A tryptophan on a helix is the landmark of this site on a bacterial Knr4/Smi1-like domain-containing protein. The rest of the site consists of acidic residues on strands and of loops rich in glycine and hydrophobic side chains.

Target sequence: MIDELKKKIASTKGVDFAPFGEGISDEWITKAEERLHFIFPETYKWWLKNYMGGEIYGEEIFSIYGLDFDRVVGGDVVYINELNREEGFSNSDQLVICEGEDGMFYFQKQESLTNELAVFRDGEYYASDFIKFLIKRIDG

Starting minibinder, 67 residues: MTDEEAVEIVREFMPDFRNLEALGYDPETGKYEILAEVPDPDDDEDYLTVLVRVTERGRQSVYAINR

Modelled complex:
Amino acid sequence: MIDELKKKIASTKGVDFAPFGEGISDEWITKAEERLHFIFPETYKWWLKNYMGGEIYGEEIFSIYGLDFDRVVGGDVVYINELNREEGFSNSDQLVICEGEDGMFYFQKQESLTNELAVFRDGEYYASDFIKFLIKRIDG
Amino acid sequence: MTDEEAVEIVREFMPDFRNLEALGYDPETGKYEILAEVPDPDDDEDYLTVLVRVTERGRQSVYAINR
């Protein structure tokens, strides 16, 4: 599935990942996980390390900006999730990764035989993992 | 929104950014693009150049250019 995703990223005009930089470091990912008390799925970490962040048809997929978590705003995943948890829009068993026009997308904590988590949209199952979530957002 | 309004949003919410330069509106994405500099949290003697994208509703995305 990762090879399929890479092909779609390279061939789809509206997918704008990592337009200018390298991915985020493991140290930044660990700091984000510790701050949010949420272990990120391996495919999400892979994407953060290879692409750092970006947009699908102008819709941001939340990422780690590499800026001070006490001062960052916008679509940094730590900022978004701390804000949403404080306001009651999500809880500590969820990691919000996109707020699109058609809903709020998040990983849901669950017992799993893999290091992957399903993606839900507003309480409904959307995709079995992050790679399939991205492919599904690209394909429409 | 105007370029000037987008810059003021960034200045308000990201006060540590400096040297803000409006690059204009991108009609393909529907966003305003702004170059800025921010202190590098991994090297306190250096700055990162970032691209900030601001939506019509004022939502901001930040992308490092020269990490």

All structures and outcomes here come from computation, and none from experiment. Each variant is made from the incumbent, the best design so far, and compared with it. Substitutions are always in the binder.

Problem: Arg67, the binder's final residue, rests on target Met52 and hydrogen-bonds to the backbone of target Gly66. What follows from changing arginine 67 to tyrosine?

Solution: Predicted binding is greatly reduced, and the variant cannot be placed reliably on the target. A rigid, neutral ring may be a poor replacement for a flexible, charged chain here.

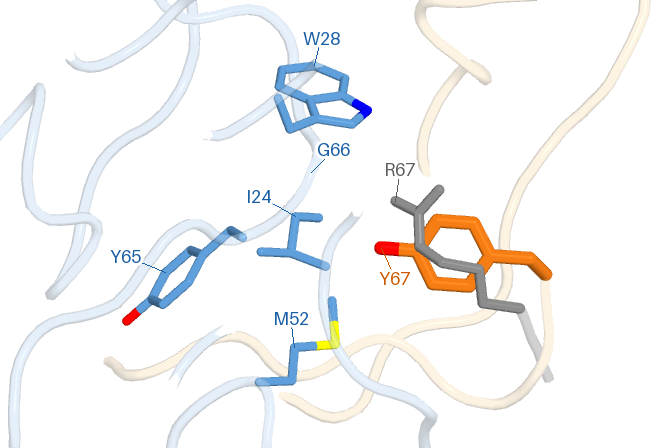
Arginine 67 to tyrosine, with the old side chain gray, the new one orange, and target residues, including Met52 and Gly66, blue. Throughout, dashed lines are the polar contacts of just the one model drawn; some don't hold up in repeat predictions, and the text doesn't count them.

Problem: On the binder's second strand, Lys31 forms a salt bridge with target Glu55 and lies against target Gly58, hydrogen-bonding to its backbone. How does lysine 31 to glutamate fare?

Solution: It is strongly disfavored by the calculation, which finds no dependable binding arrangement. Reversing the charge probably turns attraction to target Glu55 into repulsion.

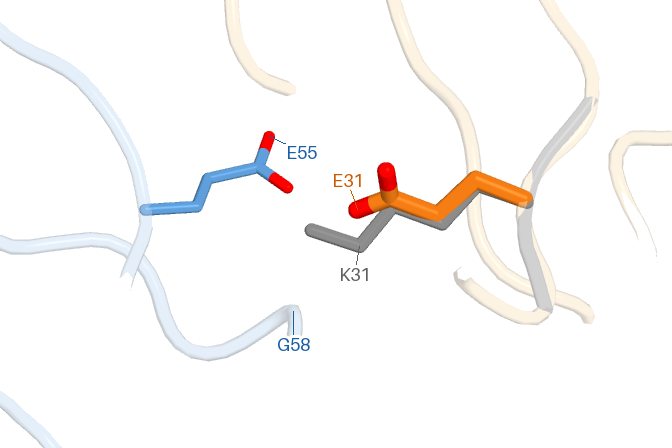
Lysine 31 to glutamate, overlaid on the incumbent's pose beside target Glu55 and Gly58.

Problem: Binder Arg67 still meets target Met52 and Gly66. What about arginine 67 to glutamine?

Solution: This is predicted to weaken binding greatly, and the binder's placement becomes uncertain. Glutamine and tyrosine can both donate hydrogen bonds, so arginine's charge or reach may be what matters.

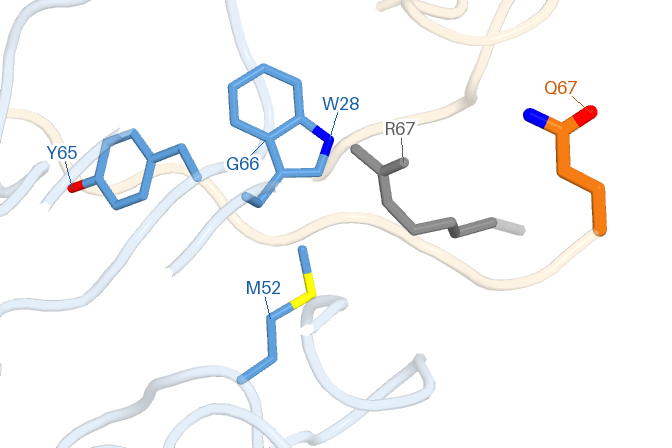
Arginine 67 to glutamine, overlaid on the incumbent's pose near target Met52 and Gly66.

Problem: Ala64, on the binder's fourth strand, only grazes target Phe20, Gly21 and Met52. What does alanine 64 to isoleucine do?

Solution: Predicted binding is improved, and this variant becomes the incumbent. Ile64 lightly touches target Phe20, Met52, Tyr65 and Gly66. Binder Arg59 gains a hydrogen bond to the backbone of target Glu99, while Arg67 loses its bond to target Gly66. The larger side chain may fill spare room, though its contacts are faint.

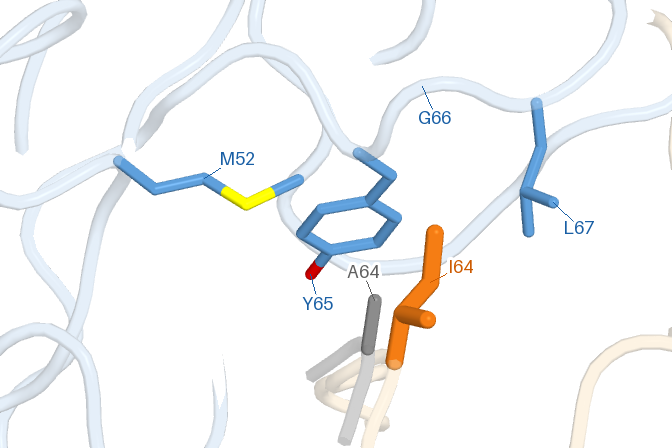
Alanine 64 to isoleucine among target Met52, Tyr65, Gly66 and Leu67.

Problem: Arg53, on the binder's third strand, forms salt bridges with target Asp16 and Glu55. What is the effect of arginine 53 to lysine?

Solution: Predicted binding is essentially unchanged, so the incumbent stays. Lys53 keeps both bridges, suggesting that either positive side chain can serve this acidic pair.

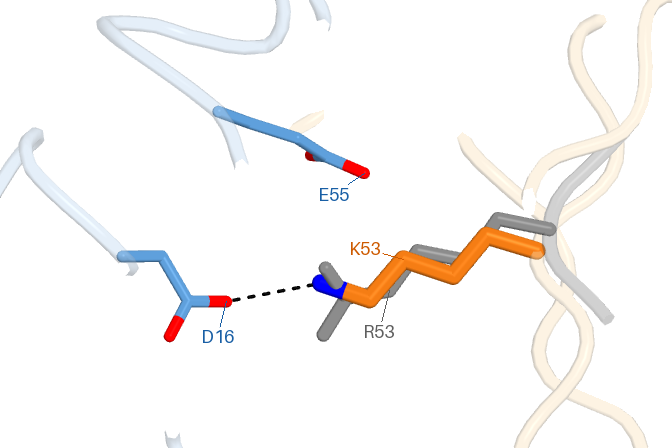
Arginine 53 to lysine beside target Asp16 and Glu55.

Problem: On the fourth strand, binder Arg59 engages both the charge and the backbone of target Glu99, and Ile65 leans on target Phe20. What happens with arginine 59 to aspartate plus isoleucine 65 to methionine?

Solution: The pair is predicted to be harmless, but is not carried forward. Asp59 has no lasting target contact, while Met65 still meets target Phe20. The contacts do not explain why losing the salt bridge costs so little, and one substitution could be masking the other.

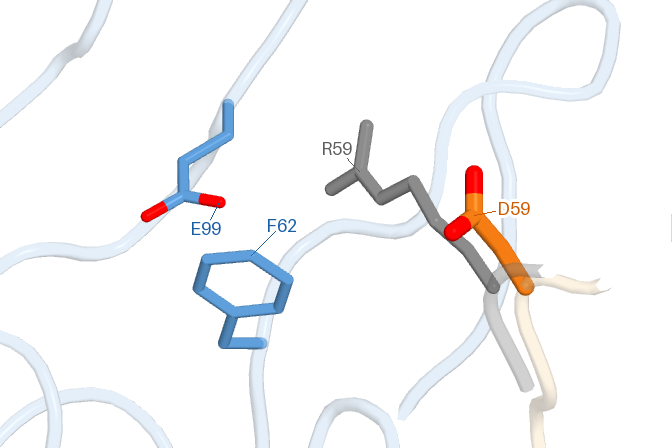
Arginine 59 to aspartate near target Phe62 and Glu99.

Problem: The binder's own Asp16, in a loop, lies against target Arg71 and forms a salt bridge with it. How does aspartate 16 to glutamate compare?

Solution: Predicted binding is about the same, and aspartate stays. Glu16 preserves both interactions, although binder Arg59 loses its hydrogen bond to the backbone of target Glu99. Either acid apparently reaches the target arginine.

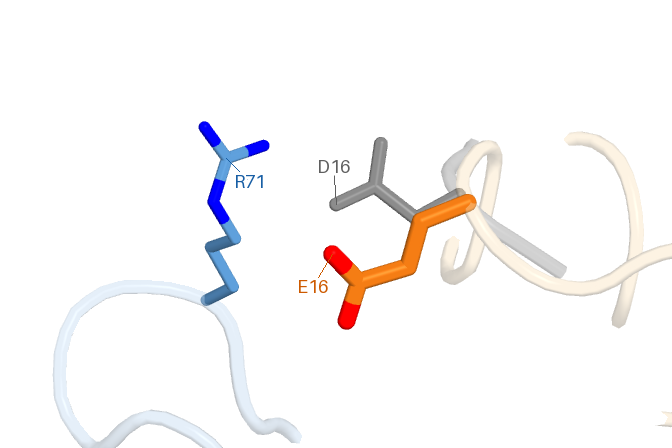
Aspartate 16 to glutamate beside target Arg71.

Problem: In the incumbent, loop residue Asp42 only brushes the target's tryptophan, Trp28. What comes of aspartate 42 to glutamate?

Solution: The substitution is predicted to strengthen binding and is carried forward. Glu42 hydrogen-bonds to target Trp28, as Asp42 does in the starting design. The extra methylene probably brings the carboxylate within easier reach of the ring's NH.

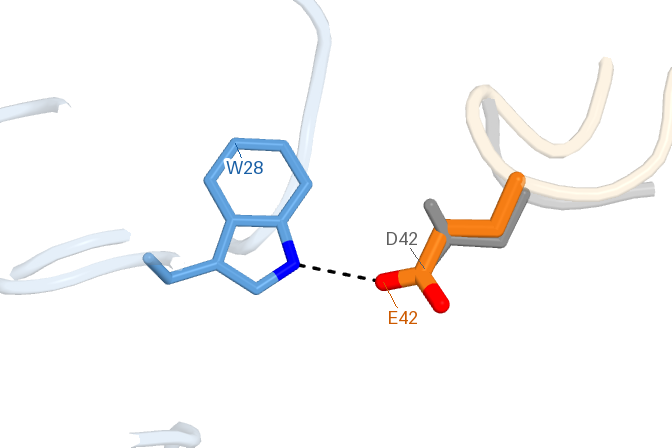
Aspartate 42 to glutamate beside target Trp28.

Problem: Along the binder's fourth strand, Val62 sits against target Tyr65, and Ile65 against target Phe20. What results from valine 62 to leucine together with isoleucine 65 to leucine?

Solution: The combination is predicted to diminish binding sharply. Leu62 keeps its packing and adds a backbone hydrogen bond to target Tyr65, and binder Arg67 regains its bond to target Gly66. However, Leu65 leaves target Phe20, and binder Ser61 loses its hydrogen bond to target Glu60. The strand may prefer beta-branched residues at one or both positions, but neither substitution is tested alone.

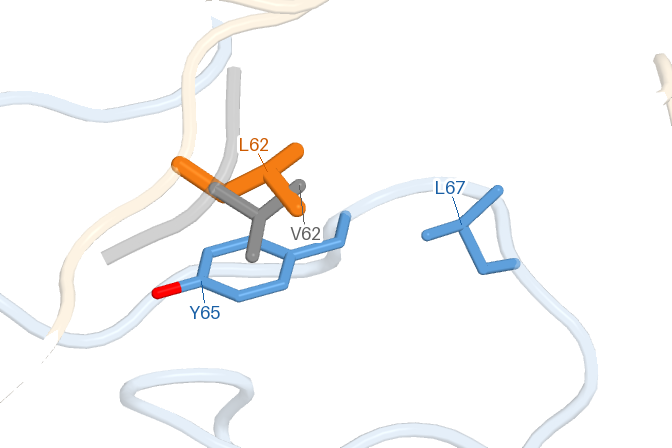
Valine 62 to leucine near target Tyr65 and Leu67.

Problem: On the binder's third strand, Leu51 touches target Phe20, while Arg53 pairs with target Asp16 and Glu55. How does leucine 51 to phenylalanine with arginine 53 to valine fare?

Solution: Predicted binding is greatly reduced, and no trustworthy complex emerges. Lost charge pairing, crowding by the new ring, or both could be responsible.

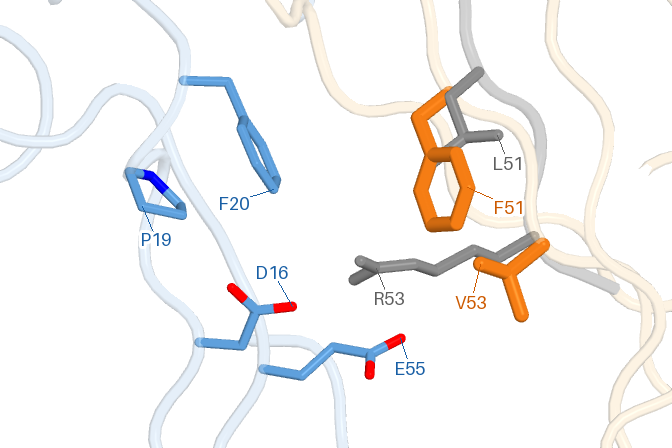
Leucine 51 to phenylalanine and arginine 53 to valine near target Asp16, Phe20 and Glu55.

Problem: Val38, on the binder's second strand, makes only glancing contact with target Leu67. What does valine 38 to alanine do?

Solution: It is predicted to be harmless, and the incumbent stands. Ala38 settles against target Leu67 and binder Pro41 reaches target Asp68, while binder Asp16 loses its packing against target Arg71. Valine's extra bulk seems dispensable.

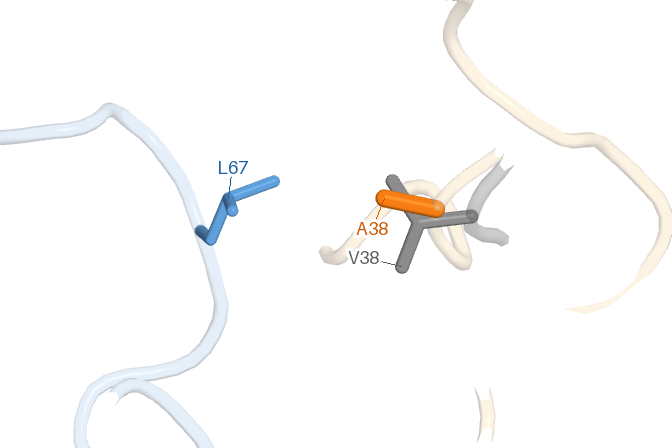
Valine 38 to alanine beside target Leu67.

Problem: Pro41, in a binder loop, nestles against target Trp28 and Leu67. What is expected of proline 41 to histidine?

Solution: It is disfavored by the calculation. His41 keeps target Trp28 but trades Leu67 for Asp68. Binder Glu42 loses its hydrogen bond to the tryptophan, and binder Asp16 its packing against target Arg71. Proline's compact, rigid ring may both fit this hydrophobic patch and position its neighbor.

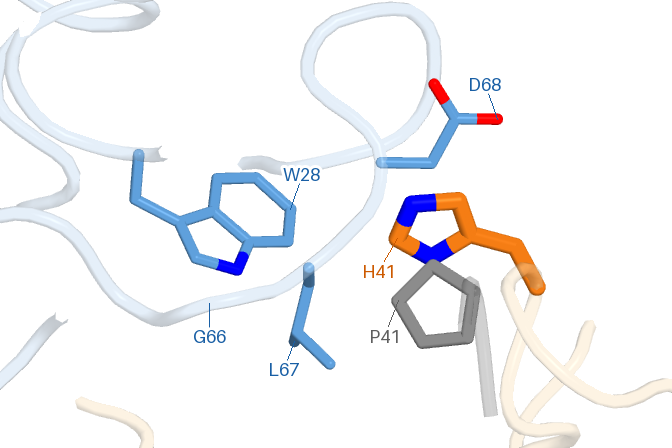
Proline 41 to histidine among target Trp28, Gly66, Leu67 and Asp68.

Problem: Phe13, on the binder's first helix, skims target Val73, and loop residue Asp46 has no regular target partner. What follows from phenylalanine 13 to glycine plus aspartate 46 to serine?

Solution: Together they are predicted to boost binding, and both enter the incumbent. Gly13 still only skims target Val73, and Ser46 finds no partner. The contacts do not explain the gain, and neither substitution can be credited alone.

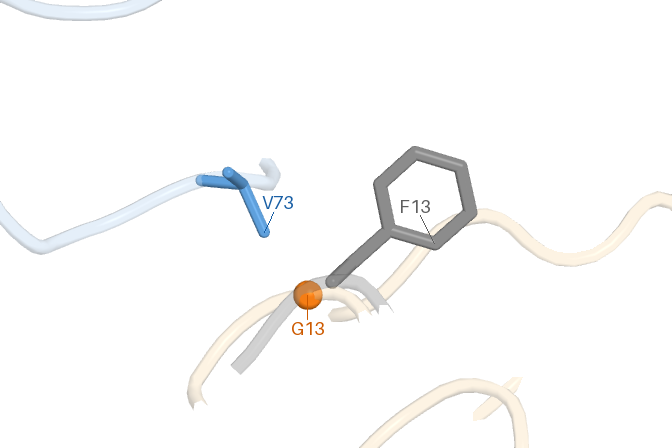
Phenylalanine 13 to glycine near target Val73.

Problem: Binder Arg53 continues to bridge target Asp16 and Glu55. What happens with arginine 53 to asparagine?

Solution: This is predicted to be very harmful. Asn53 makes no stable target contact, binder Lys31 lets go of target Gly58, and Ser61 loses its bond to target Glu60, although binder Tyr63 gains contact with target Phe20. Since lysine is tolerated, the position appears to need a long, positive side chain.

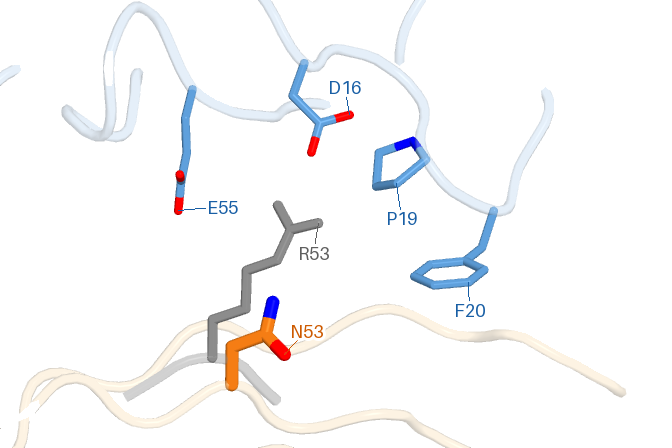
Arginine 53 to asparagine near target Asp16, Phe20 and Glu55.

Problem: Binder Glu42 accepts a hydrogen bond from target Trp28. How does glutamate 42 to tryptophan compare?

Solution: It is predicted to weaken binding greatly. The two tryptophans touch, but the hydrogen bond is gone. Binder Pro41 loses target Leu67, and Ile64 its hold on target Met52, while binder Met14 and Tyr63 gain target Arg71 and Phe20, respectively. The bulky ring probably shifts the binder out of its closer fit.

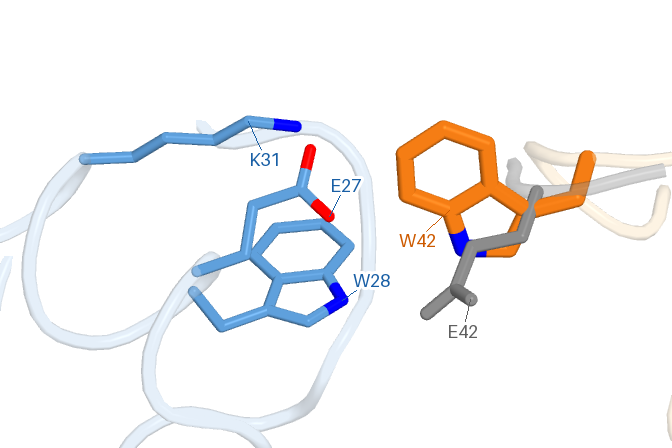
Glutamate 42 to tryptophan beside target Glu27, Trp28 and Lys31.

Problem: Binder Arg59 forms a salt bridge with target Glu99. What is the effect of arginine 59 to glutamate?

Solution: Predicted binding is reduced. Glu59 has no persistent target contact, and binder Ile64 slips off target Met52. Losing the charge pair plausibly contributes, but aspartate is tolerated here alongside Met65 in an earlier incumbent, so the cost seems to depend on context.

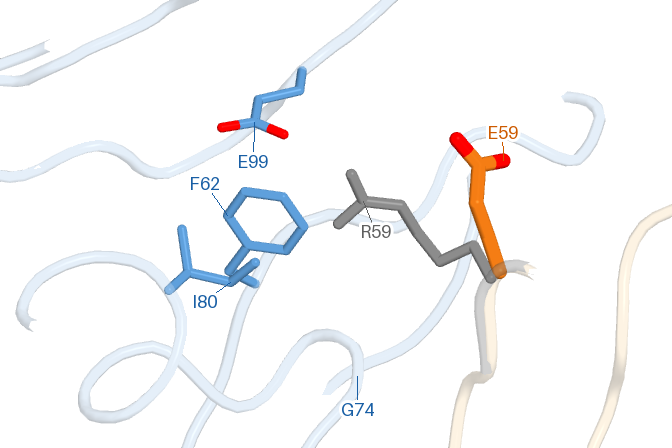
Arginine 59 to glutamate near target Phe62, Gly74, Ile80 and Glu99.

Problem: With binder Arg59 still paired to target Glu99, what comes of arginine 59 to leucine?

Solution: The calculation strongly disfavors it. Leu59 turns to target Val73, binder Ser61 switches from target Glu60 to Glu55, and Tyr63 picks up target Phe20. Leucine fares worse than either acid, so this rearrangement may matter beyond the missing charge.

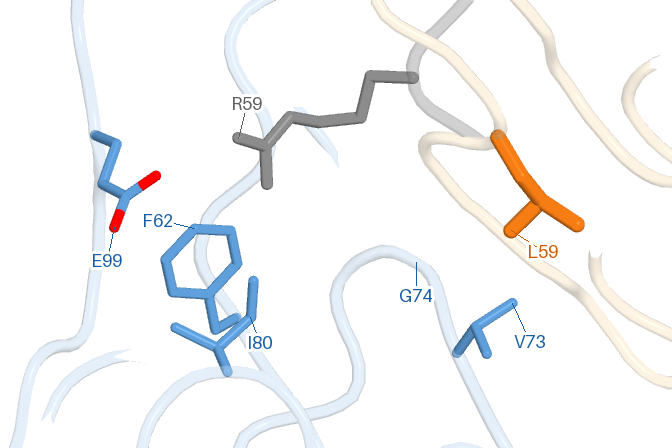
Arginine 59 to leucine near target Phe62, Val73 and Glu99.

Problem: Met14, in a binder loop, lies across target Val72 and Val73. What does methionine 14 to valine do?

Solution: It is predicted to diminish binding. Val14 only grazes target Arg71 and Val73. Binder Phe17 and Ile64 lose target Leu67 and Met52, respectively, though Tyr63 gains target Phe20. Valine is probably too short to cover this patch.

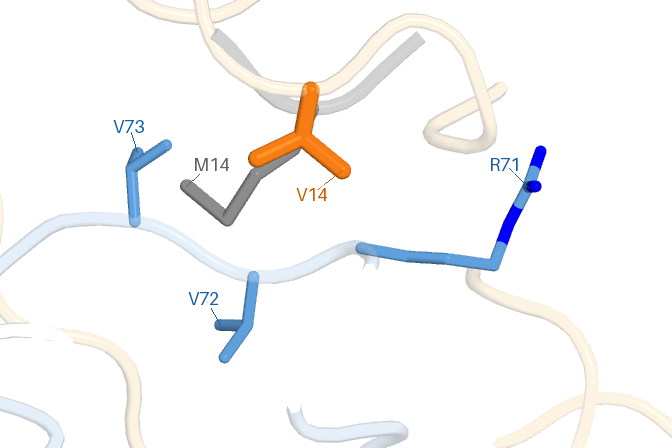
Methionine 14 to valine beside target Arg71, Val72 and Val73.

Problem: Starting again from binder Met14 against target Val72 and Val73, how does methionine 14 to arginine fare?

Solution: Predicted binding is greatly reduced. Arg14 touches target Arg71 and Val73 and hydrogen-bonds to the backbone of Arg71, but brings two positive charges close together. Binder Phe17 also loses target Leu67. Repulsion and poorer hydrophobic packing likely outweigh the new bond.

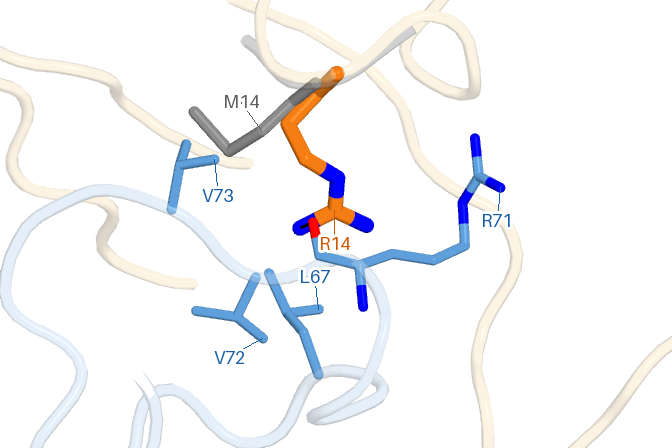
Methionine 14 to arginine among target Leu67, Arg71, Val72 and Val73.

The best design overall carries phenylalanine 13 to glycine, aspartate 42 to glutamate, aspartate 46 to serine and alanine 64 to isoleucine. Its predicted binding is greatly improved over the start, and its interface is modelled with confidence.

Final sequence: MTDEEAVEIVREGMPDFRNLEALGYDPETGKYEILAEVPDPEDDESYLTVLVRVTERGRQSVYIINR

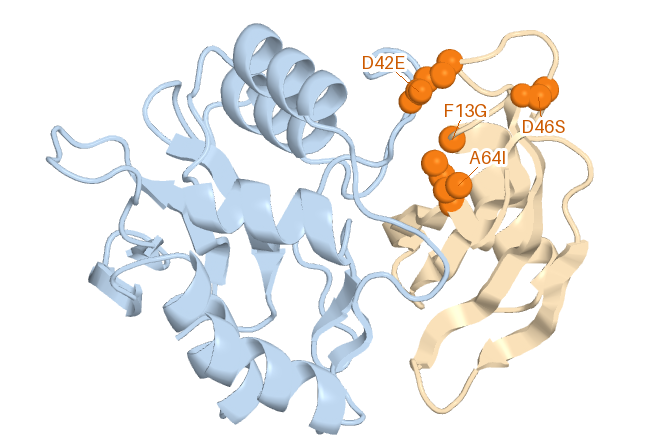
The final complex, with the target pale blue, the binder pale orange and the side chains that differ from the start as orange spheres.

Against this target, the predictions favor positive side chains facing the acidic strands: lysine at binder position 31 for target Glu55, arginine or lysine at 53 for target Asp16 and Glu55, and, less consistently, arginine at 59 for target Glu99. They also favor keeping binder Arg67, either acid at 16 for target Arg71, and glutamate at 42 for target Trp28.

For packing, they favor binder Met14 on target Val72 and Val73, Pro41 on target Trp28 and Leu67, and Val62, Ile64 and Ile65 along target Tyr65, Met52 and Phe20. Binder position 38 tolerates alanine, while Gly13 and Ser46 are supported only as a pair. The predictions argue against an acid at 31, a short neutral residue at 53, leucine or glutamate at 59, histidine at 41, tryptophan at 42, leucines at both 62 and 65, and a short or positively charged side chain at 14.